# Designing a minibinder against PqqD

The starting design is a 90-residue minibinder that rests two helices and two strands against the strands and loops of coenzyme PQQ synthesis protein D (PqqD) from Methylococcaceae.

Target sequence: MTRIRQLLSLSSAIRRSENSLSAEVDDTVVLMSIQQGAYYSLDSIGAEIWRRLDRPMLVTELCAILKQEYDAEPTTIQRDVLALLESLDKECLIEIVPEPTAR

Starting design: SNELVKGFAELFAELYKDAENMDEELEKEAEITVNGKPAKVRLIARPADEDGKNVEVIQTIEIDGEIRRTSFIMPKELFLKLAEHFARNQ

On the binder's first helix, V5, F8 and F12 cover target L21, M32 and I34. On its strands, I61 touches target I34, T70 hydrogen-bonds to that residue's backbone, F72 lies across target M32, G37, A38 and Y39, and M74 also meets Y39. Along the binder's second helix, L78, L82 and F86 cover target L21, A23, V30, M32 and Y39. Binder K81 forms a salt bridge with target D26, and binder H85 hydrogen-bonds to the backbone of target E24.

All structures and outcomes here are computed, with no experimental confirmation. Each candidate makes its swaps in the template, the best binder so far, and is compared with it.

## 1. A9Q and M74N

Per the model, binding after A9Q and M74N moves neither up nor down. Q9 settles against target L21, which alanine only grazes. N74 stays against target Y39 and adds hydrogen bonds to the backbones of G37 and Y39. Other contacts rearrange, with binder F72 leaving target M32 and Y39, so gains and losses may cancel. Neither swap is kept.

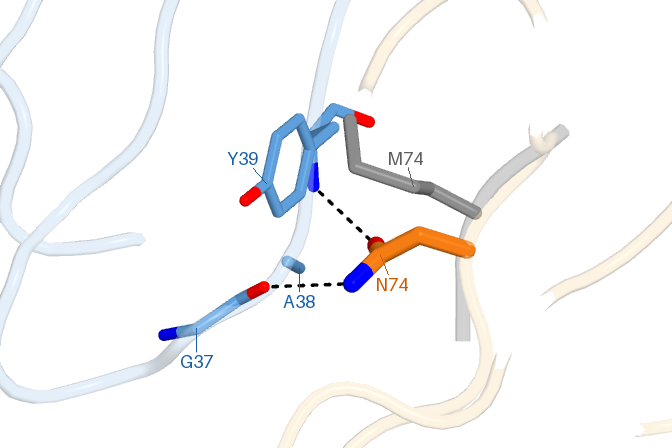
M74N near target G37, A38 and Y39, with the old binder overlaid on the new pose, the old side chain gray, the new one orange and target residues blue. Dashes in these pictures mark polar contacts in a single prediction; only those that persist from model to model count as bonds in the text.

## 2. Q59M

For Q59M, the predicted call is enhanced binding. On the third strand, glutamine only brushes target S33 and I34, whereas methionine rests against I34. A flexible, nonpolar side chain is plausibly a better partner for that isoleucine than a polar amide. This candidate becomes the template.

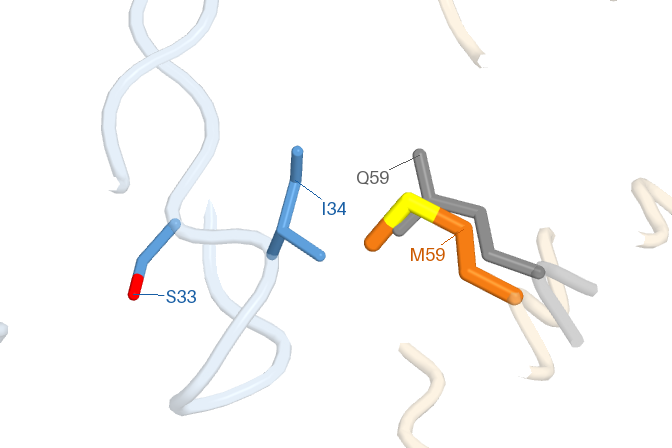
Q59M beside target S33 and I34.

## 3. R68M and L78I

The expected effect of R68M with L78I is weaker binding. Position 68, on the fourth strand, hardly reaches target Q35 with either residue. L78 contacts target V25 and Y39, while I78 merely skims V30, and binder F86 loses target M32. Isoleucine branches closer to the backbone and may fit less well, though the pair does not isolate it. Both swaps are dropped.

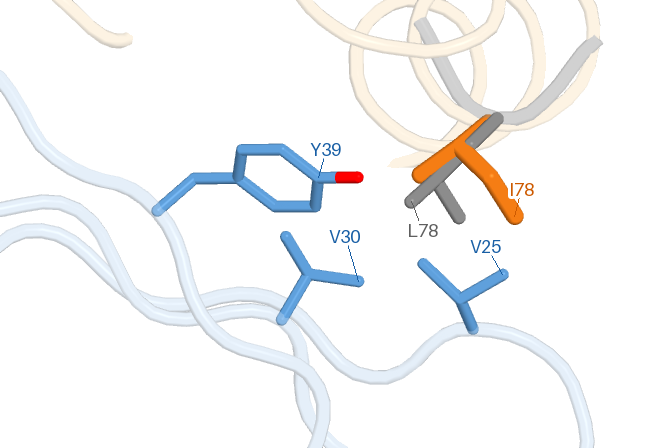
L78I with target V25, V30 and Y39.

## 4. T70E and F86I

After T70E and F86I, modelled binding moves sharply downward. E70 keeps target G37 but loses Q35, Q36 and threonine's hydrogen bond to the I34 backbone. F86 spans target L21, A23 and M32, whereas the smaller I86 reaches only L21. Binder M59 also leaves target I34. Either swap could be responsible, and neither is kept.

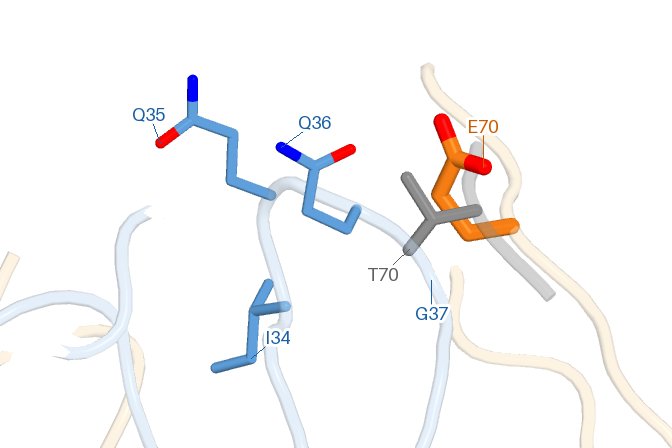
T70E with target I34, Q35, Q36 and G37.

## 5. L78E

The prediction for L78E is greatly reduced binding. Leucine's nonpolar contacts with target V25 and Y39 give way to a contact with V30 and hydrogen bonds to Y39 and S41, while binder H85 parts from target E24. The new bonds probably cannot repay the cost of placing a charge in a largely hydrophobic patch. The template keeps L78.

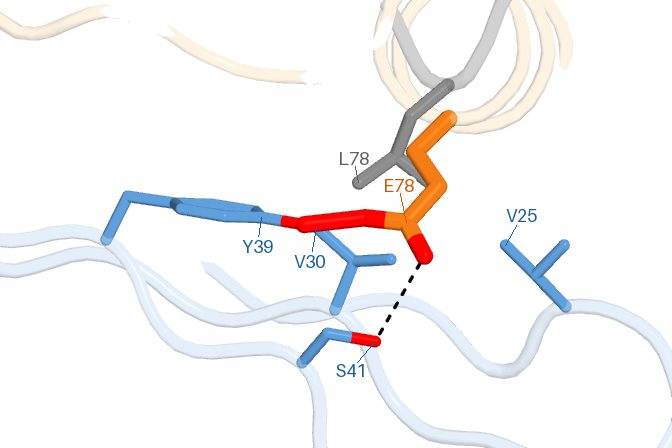
L78E among target V25, V30, Y39 and S41.

## 6. F72M

F72M is expected to make binding neither stronger nor weaker. From the fourth strand, methionine covers target M32, G37, A38 and Y39 just as phenylalanine does, which suggests that an aromatic ring is not essential here. The template keeps F72.

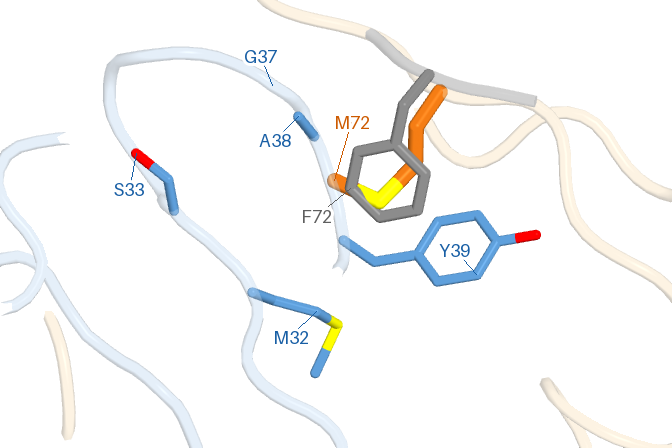
F72M with target M32, S33, G37, A38 and Y39.

## 7. S71A and L82V

Per the model, binding after S71A and L82V moves upward. Position 71, on the fourth strand, only grazes target G37 before and after. On the second helix, V82 retains leucine's contacts with target V30 and M32 and adds A23. Compact valine may seat the helix more snugly, but a contribution from A71 cannot be excluded. Both swaps join Q59M in the template.

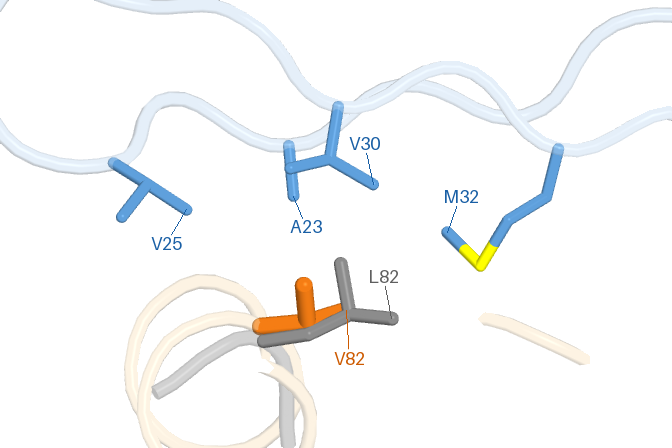
L82V with target A23, V25, V30 and M32.

## 8. I73T

For I73T, the predicted call is no change in binding. Both side chains make only glancing contact with target Y39, so this fourth-strand position seems too peripheral for added polarity to matter. The swap is not carried forward.

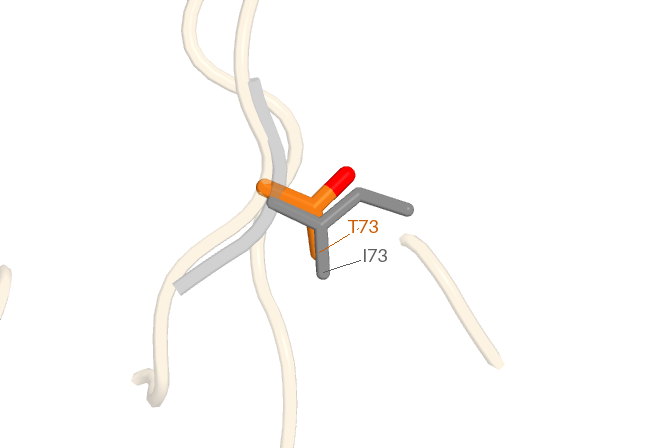
I73T, with no target residue close enough to be drawn.

## 9. T70S and H85E

The expected effect of T70S with H85E is that binding stays about level. Serine preserves the hydrogen bond to the target I34 backbone and touches Q35 in place of G37. E85 still lies against target A23 and E24 but lacks histidine's backbone hydrogen bond, which therefore appears dispensable in this setting. The template stands.

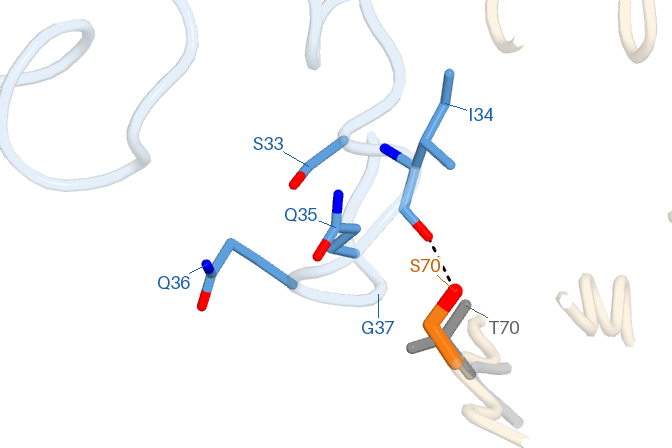
T70S beside target S33, I34, Q35, Q36 and G37.

## 10. V5T and F72M

With V5T and F72M, computed binding moves neither up nor down. Threonine resembles valine in shape and keeps the first helix in touch with target L21. M72 again reproduces phenylalanine's contacts with target M32, G37, A38 and Y39. The preserved coverage may explain the tie, and neither swap is adopted.

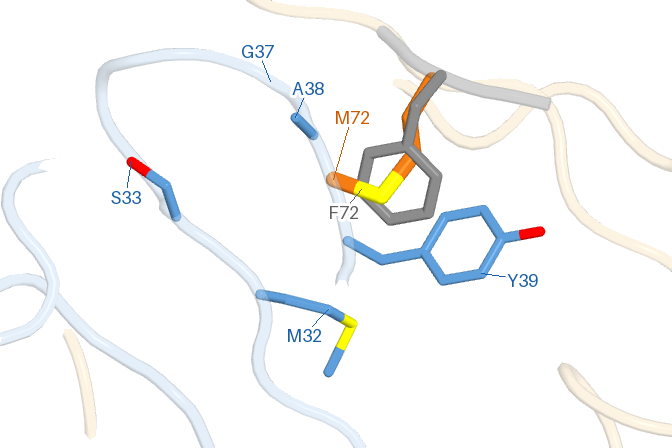
F72M against target M32, S33, G37, A38 and Y39.

## 11. S1E and F86I

The prediction for S1E with F86I is reduced binding. At the binder's N-terminus, serine scarcely meets target E18, and glutamate has no stable contact. I86 holds target L21 and A23 but gives up S22 and M32. Losing the ring's reach is a plausible cause, as in candidate 4, although neither candidate tests F86I alone. Both swaps are dropped.

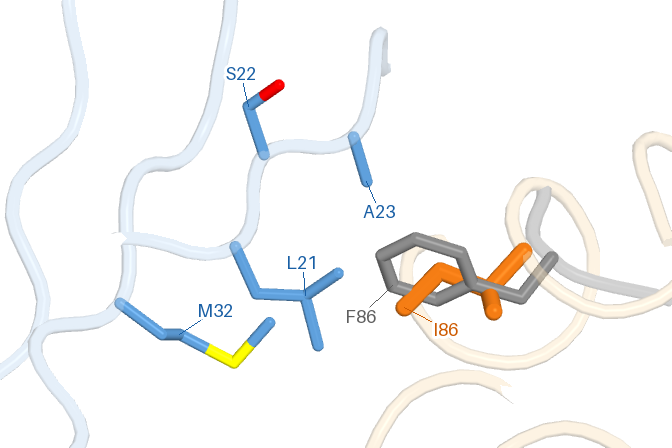
F86I with target L21, S22, A23 and M32.

## 12. V5T

V5T alone is expected to leave binding neither stronger nor weaker. T5 leans on target L21 as valine does, so this edge of the interface apparently tolerates a hydroxyl when the shape is preserved. The template keeps V5.

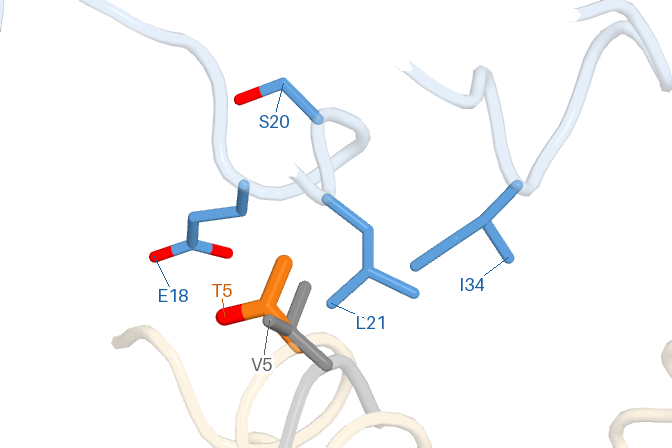
V5T near target E18, S20, L21 and I34.

## 13. F72L and V82T

Per the model, binding after F72L and V82T falls far below the template's. L72 keeps target M32, G37 and A38 but misses Y39. T82 retains target A23 while losing V30 and M32, and binder F86 also leaves M32. Shorter reach at 72 and a hydroxyl among nonpolar neighbours at 82 may both weaken the hydrophobic centre. Neither swap is kept.

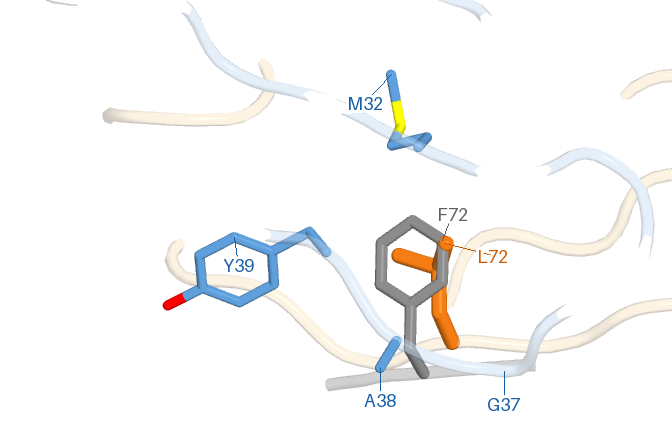
F72L with target M32, G37, A38 and Y39.

## 14. F72I and L78A

For F72I with L78A, the predicted call is much weaker binding. I72 touches the same target residues as phenylalanine. A78, however, only brushes target Y39, where leucine covers V25, V30 and Y39, and binder F86 loses target M32. The contacts point to a gap left at 78, without ruling out a cost from I72. The template is unchanged.

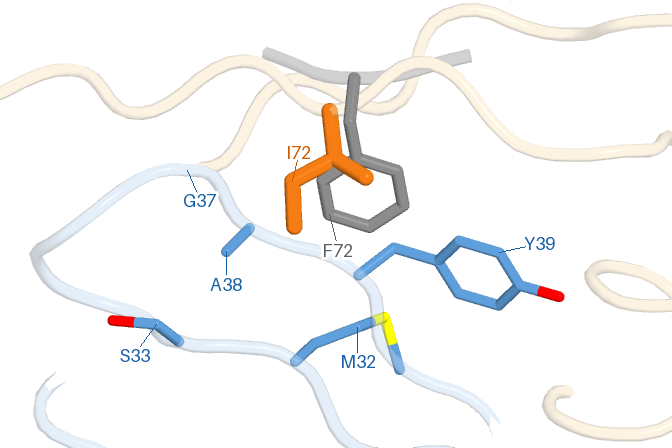
F72I with target M32, S33, G37, A38 and Y39.

## 15. F12M and F72L

The expected effect of F12M with F72L is that binding gets weaker. On the first helix, M12 maintains phenylalanine's contact with target M32. L72 holds only target G37 and A38, and binder V82 and F86 also lose M32, although binder M74 gains it. Poorer coverage of that target methionine may be the cause, but the two swaps cannot be separated. Both are dropped.

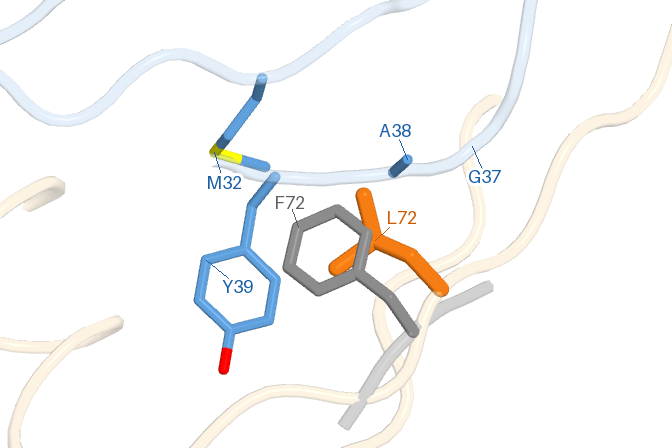
F72L beside target M32, G37, A38 and Y39.

## 16. I61T and I73A

After I61T and I73A, modelled binding holds about steady. Before and after, these strand positions sit at the fringe of the interface, 61 near target I34 and 73 near target Y39. Smaller side chains presumably have little contact to lose there. The template stands.

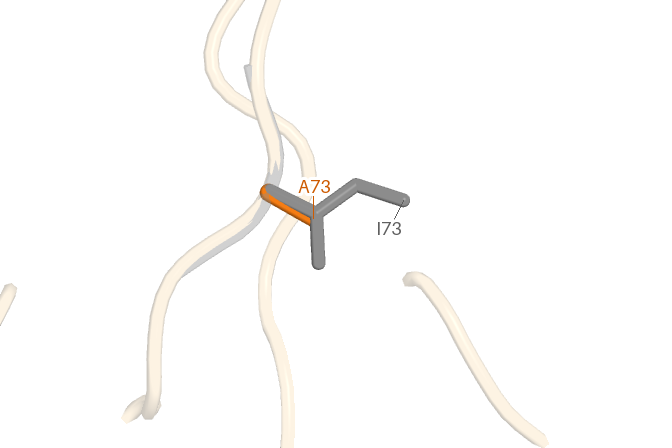
I73A, with no target residue near enough to appear.

## 17. T70S

The prediction for T70S alone is essentially unchanged binding. Serine trades target G37 for Q35 and keeps the hydrogen bond to the I34 backbone, while binder V5 slips off target L21. A small hydroxyl-bearing residue seems sufficient here, with or without threonine's methyl group. The template keeps T70.

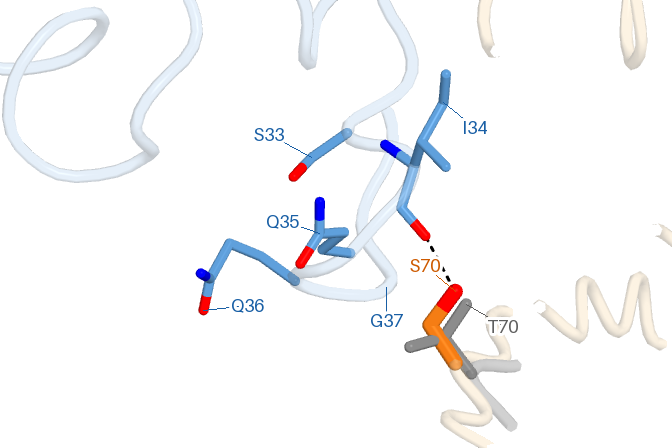
T70S with target S33, I34, Q35, Q36 and G37.

## The final design and what PqqD wants

The best design is candidate 7, which carries Q59M, S71A and L82V. It is predicted to bind far better than the starting design, and its interface is modelled with confidence.

Final sequence: SNELVKGFAELFAELYKDAENMDEELEKEAEITVNGKPAKVRLIARPADEDGKNVEVIMTIEIDGEIRRTAFIMPKELFLKVAEHFARNQ

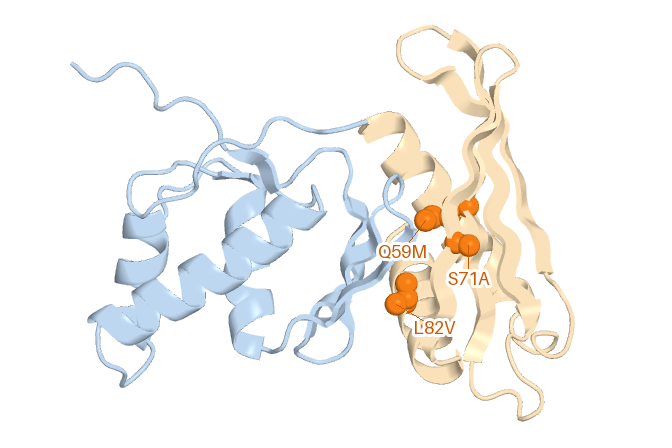
The whole final complex, with the target pale blue, the binder pale orange and the side chains that differ from the start as orange spheres.

The predictions favor continuous nonpolar coverage of target L21, A23, V25, V30, M32 and Y39, supplied mainly by binder positions 72, 78, 82 and 86. That means phenylalanine or methionine at 72, leucine at 78, valine at 82 (tested together with alanine at 71) and phenylalanine at 86. Around target I34, they favor methionine at binder position 59 and a threonine or serine at 70 that can hydrogen-bond to the target backbone. Binder F8 and the salt bridge from binder K81 to target D26 persist, but no swap tests them. Binder positions 5, 9, 61, 73, 74 and 85 tolerate the replacements tried.

The clearest thing to avoid is glutamate at 78, even though it adds hydrogen bonds. With less certainty, because the swaps come in pairs, the predictions also disfavor isoleucine or alanine at 78, leucine or isoleucine at 72, isoleucine at 86, threonine at 82 and glutamate at 70. Most candidates with weaker predicted binding lose the contact between binder position 86 and target M32, which argues for keeping that methionine well covered.